# Shaping a nanobody against a Pantoea gp53-like domain

A surface that mixes nonpolar rings, exposed backbone and charged side chains poses a chemical problem: a binder must cover the nonpolar parts while replacing the hydrogen bonds that the polar parts would otherwise make with water. The site on this gp53-like domain-containing protein from Pantoea was such a surface, built from both strands and loops.

The target sequence, possibly one domain of the protein, was: NLGLGEAAIRNGITALDSDDGWMSVPVSIGGKVRNIIIQWGTWRSGTTADNYKCNITFPIPFPVKCACVTTSTGVSTPDYEFSSAYRSLRQQVSIGSPGRTGADAHFFIESGDVGHSRCFSWLAIGF

The starting nanobody (VHH) was: QVQLVESGGGLVQPGRSLRLSCAASGYTLGYRIIAWYRQAPGKQRELVASIFLGDITDYADSVKGRFTISRDNGKNTVYLQMNSLKPEDTAVYYCNVANRDYWGQGTQVTVSS

Predicted structure:
Amino acid sequence: NLGLGEAAIRNGITALDSDDGWMSVPVSIGGKVRNIIIQWGTWRSGTTADNYKCNITFPIPFPVKCACVTTSTGVSTPDYEFSSAYRSLRQQVSIGSPGRTGADAHFFIESGDVGHSRCFSWLAIGF
Amino acid sequence: QVQLVESGGGLVQPGRSLRLSCAASGYTLGYRIIAWYRQAPGKQRELVASIFLGDITDYADSVKGRFTISRDNGKNTVYLQMNSLKPEDTAVYYCNVANRDYWGQGTQVTVSS
Repeated sequence: NLGLGEAAIRNGITALDSDDGWMSVPVSIGGKVRNIIIQWGTWRSGTTADNYKCNITFPIPFPVKCACVTTSTGVSTPDYEFSSAYRSLRQQVSIGSPGRTGADAHFFIESGDVGHSRCFSWLAIGF
Repeated sequence: QVQLVESGGGLVQPGRSLRLSCAASGYTLGYRIIAWYRQAPGKQRELVASIFLGDITDYADSVKGRFTISRDNGKNTVYLQMNSLKPEDTAVYYCNVANRDYWGQGTQVTVSS
């Protein structure tokens, strides 16, 4: 009996299952339903990279705001590939205050680590 | 290997319309976030319009209501329909794949008063 189907059918979860994707999950907070949105993706540089200014653009705009963004750095040649040769590279990504549609980012690498394509994965949560 | 090619620019009078195209080769634009930027002489490149996943769109305040971004995945092409053009819209327009640092060569739009 799916006459209670709205509660039993979780019709509030929507998602796009892709490399840069998102998921919207309805939650009950204080008796109100509110969508928490989780978004993910990667940023990739070109062939040569040293201290990039870049930005993250979210797969969809957050309706209200982005609460936080976290990142994990990597090296991509040609794609999101990581090997033992790259494990010692020292890289850091700084994220500015995120907006509804994205966040500014700055990719820092240690001197002498030029000549590699760079990437970072990111995860954003908001509503 | 990856190429983005903008086209459709030109010289037009104020109040007229143009449609820009961004066609890709070596890369599928579906499931990607595509943006149009523009750069006027002596100014920094600025974001004009974005098409997000699920074809959700967003626009700079200066073009909202006049410009429309859309995509045709069957043609691997993204469009920017520019209506009610003004002299301040004069710029080179670029398409970009967000988060991928892929850019086209640009197409010139000139709106002469």

All structures and outcomes described here were computed from models of the interface, and none was measured. Numbering runs sequentially along each chain and follows no antibody scheme.

At the start, all three binding loops of the nanobody reached the target. Tyr31 and Ile33 of CDR1 met target Leu16, Thr57 and Pro59. Phe52, Leu53 and Ile56 of CDR2 gathered around target Pro59 to Pro61, while Ala98, Asn99 and Arg100 of CDR3 engaged target Asp20, Thr57 and the strand from Thr42 to Arg44. A script chose the substitutions, and each variant was compared with its parent, the best design up to that point. Every substitution was made in the binder.

## The surface around target Thr57

The first variant, A98H, replaced a methyl group that rested against target Thr57. The modelled interface deteriorated sharply, and the nanobody could no longer be placed with confidence. The histidine ring probably needed more room than this position offered.

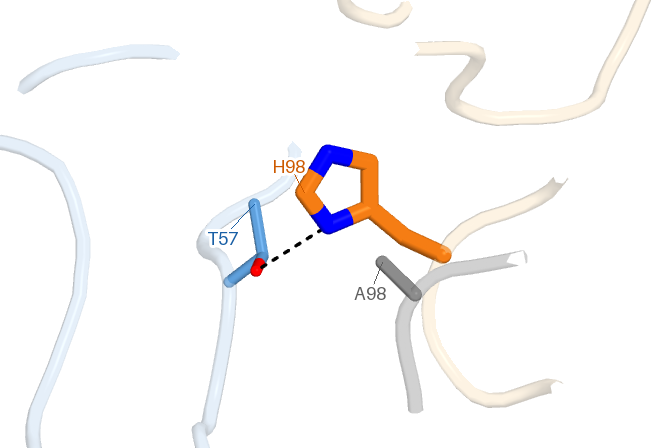
A98H beside target Thr57, with the old side chain gray, the new one orange and target residues blue, as in the other close-ups. Here and below, any dashes link polar atoms that lie close in one sampled model; the text counts only contacts that most of the models share.

I33Q and F52Y altered neighbours at the interface. Both old residues touched target Thr57 and Pro59, and Phe52 also reached target Ile60, Pro61 and Thr101. A large deterioration followed, with no reliable binding geometry. Adding polar groups over a largely nonpolar patch may have been costly, though the two effects could not be separated.

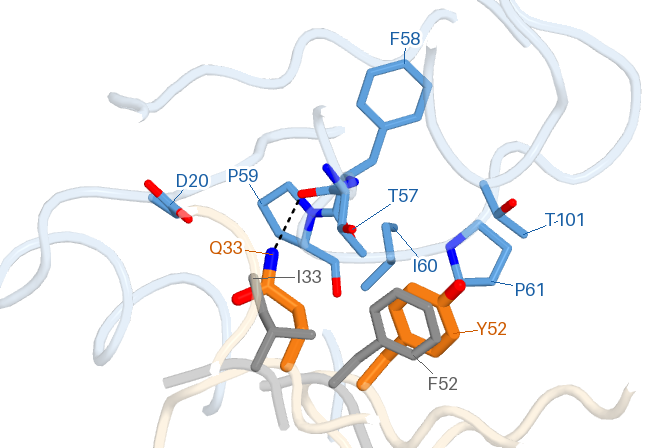
I33Q and F52Y with target Asp20, Thr57 to Pro61, and Thr101.

N99V came with D101T. Binder Asn99 lay against target Trp43 and Thr57 and hydrogen-bonded to the target backbone at Arg44 and Thr57, whereas binder Asp101 only grazed target Arg44 to Gly46. The modelled interface became far worse, leaving the orientation uncertain. Valine has no side-chain amide for hydrogen bonding, a plausible cause, although D101T may have contributed.

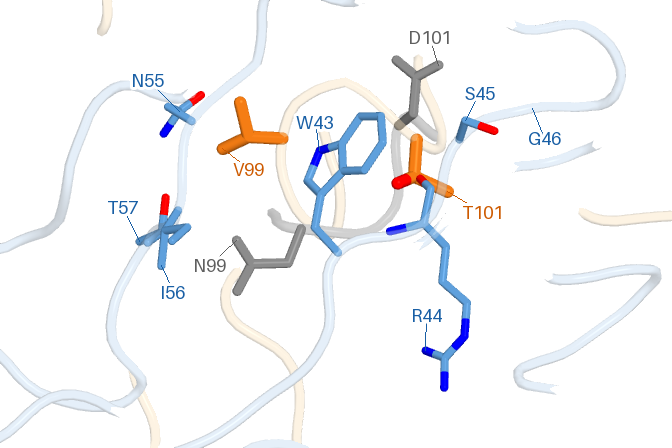
N99V and D101T, superimposed on the parent's pose, with target Trp43 to Gly46 and Asn55 to Thr57.

## From the target's proline loop to Asp20 and Trp22

In CDR2, L53T was paired with G54L. Leu53 touched target Leu16 and Pro59 and shared a backbone hydrogen bond with the latter, while Gly54 had no consistent partner. The modelled interface improved, and this variant became the parent. Thr53 kept the old contacts and added hydrogen bonds to target Trp22 and the Pro59 backbone, and Leu54 settled against the same tryptophan. Its indole offers both a polar NH and a nonpolar face, so either substitution, or both, could have helped.

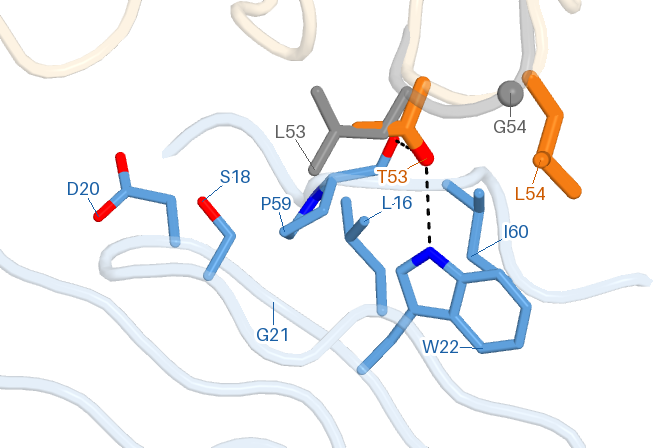
L53T and G54L near target Leu16, Trp22, Pro59 and Ile60.

The next variant combined D58I and R100S. Binder Asp58 only brushed target Thr101. Binder Arg100 formed a salt bridge with target Asp20, hydrogen-bonded to the backbone of target Thr42 and lay against target Arg44 despite their like charges. Here the modelled interface deteriorated. Ile58 reached target Pro61 and binder Asp101 gained contacts with target Trp43 and Thr47, but Ser100 scarcely met the target. The lost arginine interactions probably outweighed those gains.

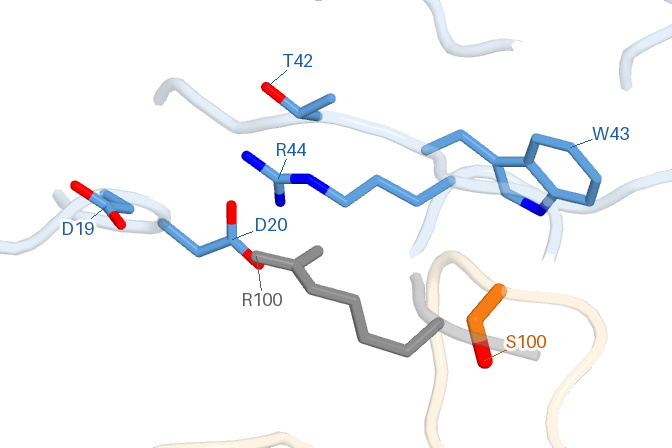
R100S with target Asp19, Asp20 and Thr42 to Arg44.

Y31D and I33M changed CDR1, where Tyr31 touched target Leu16 and Ile33 touched target Thr57 and Pro59. Together they improved the modelled interface and were carried forward. Asp31 made only glancing contact, but Met33 kept the isoleucine's partners and extended to target Asp20 and Phe58. Binder Arg32 now also packed against that aspartate, and binder Asn99 hydrogen-bonded to it. The longer, flexible methionine may have allowed a closer fit, although neither substitution was tested alone.

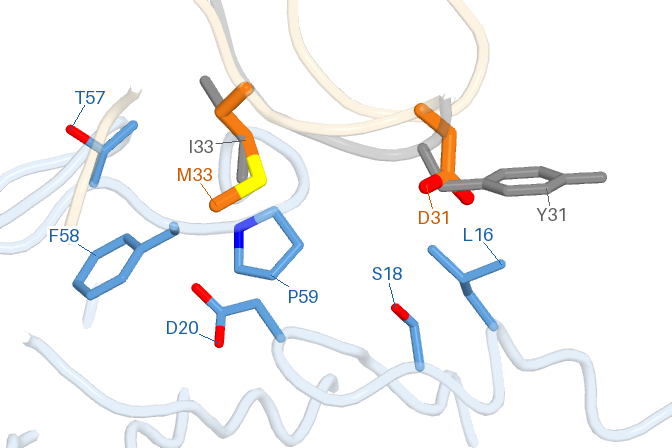
Y31D and I33M with target Leu16, Ser18, Asp20 and Thr57 to Pro59.

R32H and N99Y both replaced partners of target Asp20: Arg32 formed a salt bridge with it, and Asn99 a hydrogen bond. The modelled interface deteriorated severely, and no trustworthy complex emerged. Histidine is shorter than arginine and mostly uncharged, and tyrosine is much bulkier than asparagine, so either could have disrupted this polar cluster.

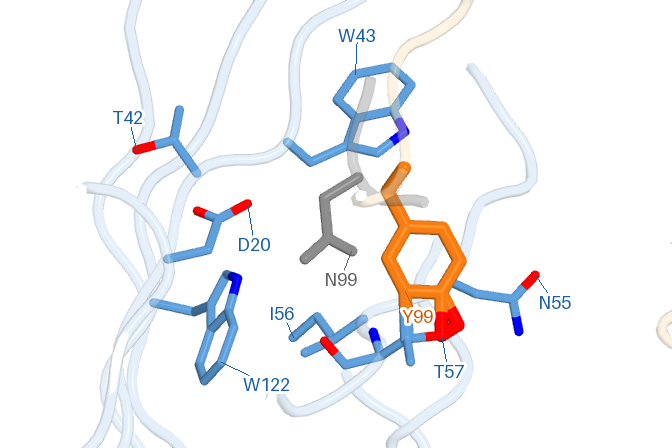
N99Y among target residues including Asp20, Trp43, Thr57 and Trp122.

M33T and L54G replaced the methionine spanning target Asp20 and Thr57 to Pro59, along with the leucine lying on target Trp22. The result was a much poorer modelled interface with no well-defined placement. Both side chains were shortened, so lost packing was a likely cause. Earlier designs had accommodated Gly54, which cast suspicion on Thr33 without isolating it.

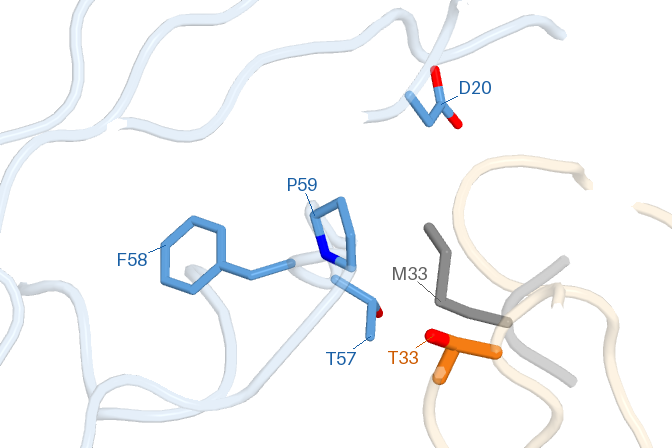
M33T with target Asp20, Thr57, Phe58 and Pro59.

F52Y appeared again, now with I34V. Phe52 covered the target's proline loop, whereas Ile34 had no lasting target contact. This pair made the modelled interface deteriorate. Tyr52 retained the phenylalanine's partners and Val34 stayed clear of the target. Elsewhere, binder Asp31 gained packing with target Leu16, and binder Arg32 lost its packing with target Asp20. These contacts did not clearly explain the result; a poorly accommodated hydroxyl or a shift in CDR1 was possible.

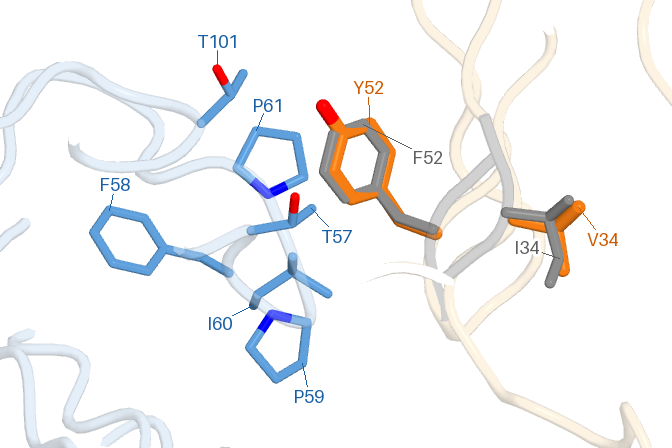
F52Y and I34V with target Thr57 to Pro61 and Thr101.

R32L and N99G replaced the arginine paired with target Asp20 and the asparagine linking that aspartate to the target's strands. The deterioration was large, and the modelled arrangement became unreliable. Leucine cannot form a salt bridge and glycine has no side chain to offer, which again suggested a need for the polar cluster without showing which loss mattered more.

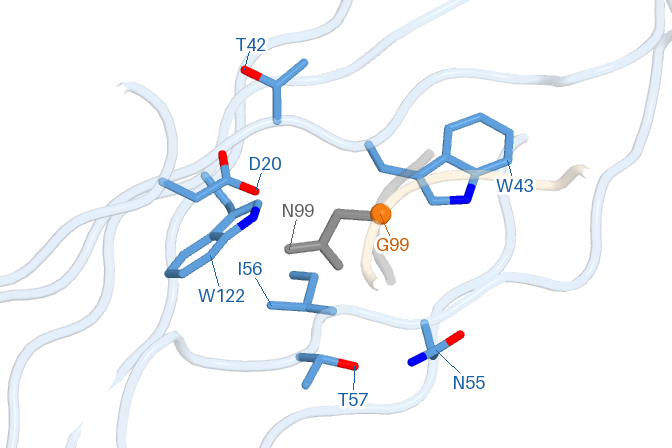
N99G with nearby target residues including Asp20, Thr42, Trp43 and Thr57.

T53P stood alone. Thr53 touched target Leu16 and hydrogen-bonded to target Trp22 and Pro59, partly through its own backbone. With proline, the modelled interface deteriorated greatly and the nanobody found no dependable position. Proline lacks both the hydroxyl and a backbone NH, so it probably broke those bonds, and its ring may have distorted the loop.

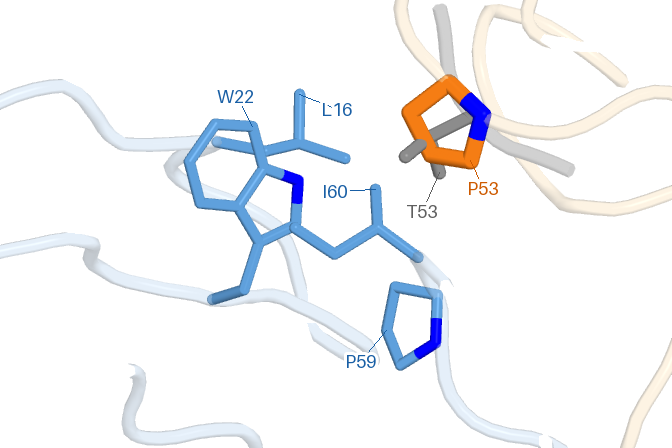
T53P with target Leu16, Trp22, Pro59 and Ile60.

## The rim and the contacts within it

D31W and D58E lay at the rim, where binder Asp31 skimmed target Leu16 and Ser18, and binder Asp58 skimmed target Thr101. The modelled interface was essentially unchanged in quality, so the parent was retained. Trp31 found no steady partner. Glu58 packed against target Pro61 and Thr101 and formed a salt bridge with the target's own Arg100. Salt bridges exposed to water often contribute little, which may explain the absence of a gain.

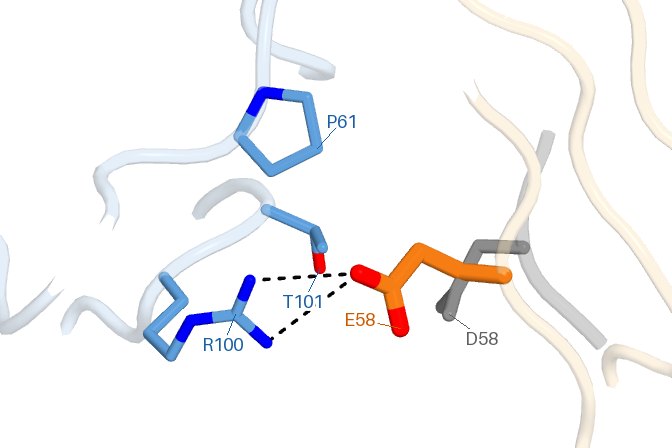
D58E with target Pro61, Arg100 and Thr101.

T53G and R100G removed the binder side chains that bonded to target Trp22 and Asp20, respectively. The modelled interface deteriorated steeply, and its geometry could not be trusted. Lost polar contacts and greater flexibility in both loops were plausible causes.

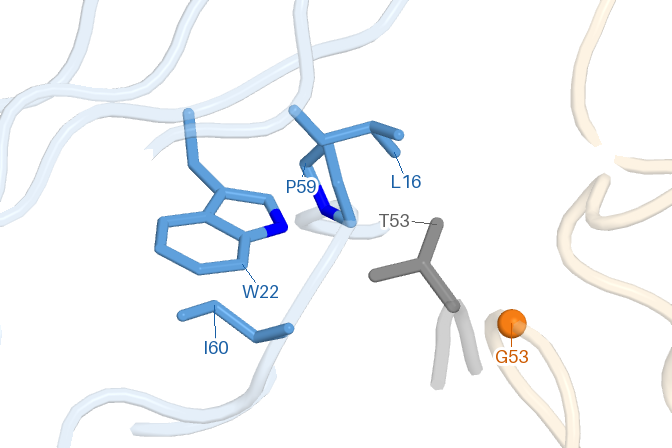
T53G, superimposed on the parent's pose, with target Leu16, Trp22, Pro59 and Ile60.

R100G was then paired with F52M, replacing both the arginine at target Asp20 and the ring over target Pro59 to Pro61. This modelled interface was also far worse, with no convincing docked arrangement. Methionine may have imitated the flat ring poorly, but the missing arginine could equally have been responsible.

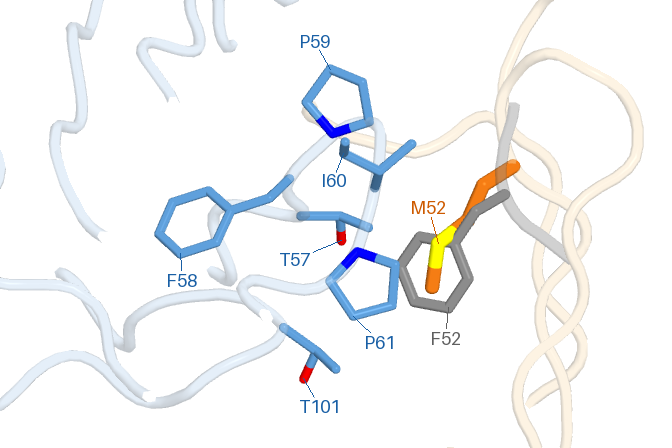
F52M with target Thr57 to Pro61 and Thr101.

G30K placed a lysine in CDR1 at a glycine with no persistent target contact. The modelled interface improved, making this variant the new parent. Lys30 likewise had no steady partner, although its neighbour Asp31 now packed against target Leu16. The contacts offered little explanation, but replacing a flexible glycine may have favored a useful loop conformation.

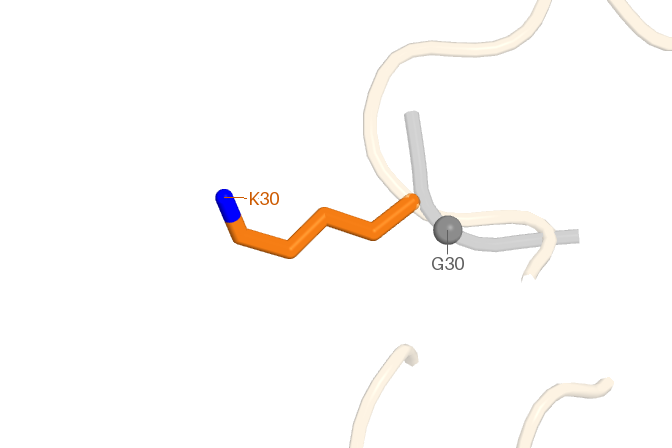
G30K, with no target residue close enough to be drawn.

T53S was combined with D101K. Thr53 contacted target Leu16, Trp22 and Pro59. In this parent, binder Asp101 lay against target Ser45 and Gly46 and hydrogen-bonded to the target backbone at Arg44 and Gly46. The modelled interface suffered a large deterioration. Ser53 packed against and bonded to target Trp22 and kept the backbone-to-backbone bond, but lost the threonine's other contacts. Lys101 merely grazed target Arg44, and binder Arg32 and Met33 both let go of target Asp20. The missing methyl group, the charge reversal or both may have shifted the nanobody.

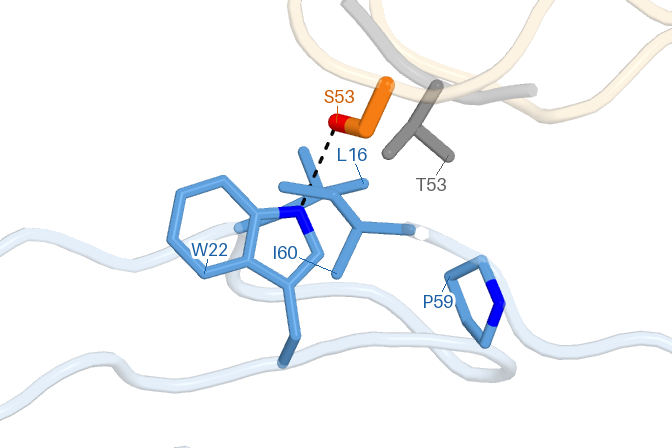
T53S with target Leu16, Trp22, Pro59 and Ile60.

R32F changed only the CDR1 arginine that packed against target Asp20 and paired with its charge. The modelled interface deteriorated greatly. Phe32 made no sustained target contact, and binder Met33 also lost touch with the aspartate. This suggested that the arginine both complemented the negative charge and held its loop against the surface.

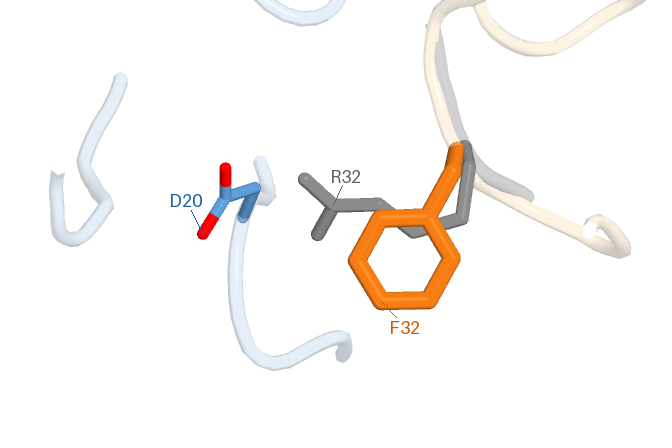
R32F beside target Asp20.

F52L replaced the ring that, in this parent, touched target Thr57 to Pro61 and Thr101. Deterioration of the modelled interface followed. Leu52 reached only target Pro61, and binder Met33 lost contact with target Phe58. Nonpolar character alone was apparently insufficient, probably because leucine could not span the same surface.

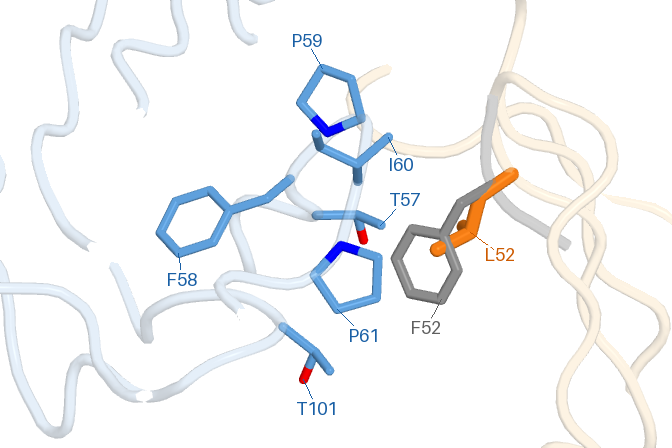
F52L with target Thr57 to Pro61 and Thr101.

## The interface as a whole

The best design carried G30K, Y31D, I33M, L53T and G54L. Its modelled interface was far better than that of the starting nanobody and was predicted with confidence.

Its sequence was: QVQLVESGGGLVQPGRSLRLSCAASGYTLKDRMIAWYRQAPGKQRELVASIFTLDITDYADSVKGRFTISRDNGKNTVYLQMNSLKPEDTAVYYCNVANRDYWGQGTQVTVSS

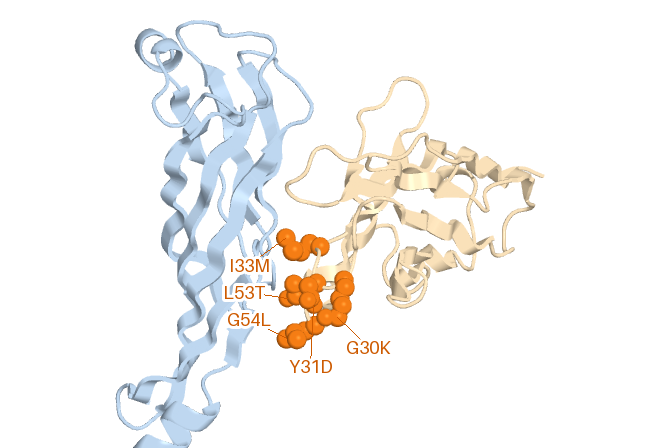
The final complex, with the target pale blue, the binder pale orange and the side chains that differ from the start as orange spheres.

The predictions favored broad nonpolar cover over target Thr57 to Pro61, supplied by binder Phe52, Met33 and Ile56, with a small residue at binder position 98. Beside target Trp22, they favored binder Thr53 and Leu54 together, which offered a hydroxyl, a free backbone NH and a nonpolar side chain. Around target Asp20 and the adjacent strand, they favored positive charge and hydrogen bonding from binder Arg32, Asn99 and Arg100, with Asp101 following the target backbone. Within that group, only Arg32 was tested alone. At the binder's rim, lysine was preferred to glycine at position 30, while positions 31 and 58 appeared more tolerant.

The clearest binder changes to avoid were bulk at position 98, proline at 53, an aromatic ring in place of Arg32 and a smaller aliphatic side chain in place of Phe52. Less directly, the predictions for paired substitutions also disfavored tyrosine at 52, polar residues at 33, shortening Thr53, and replacing Asn99, Arg100 or Asp101.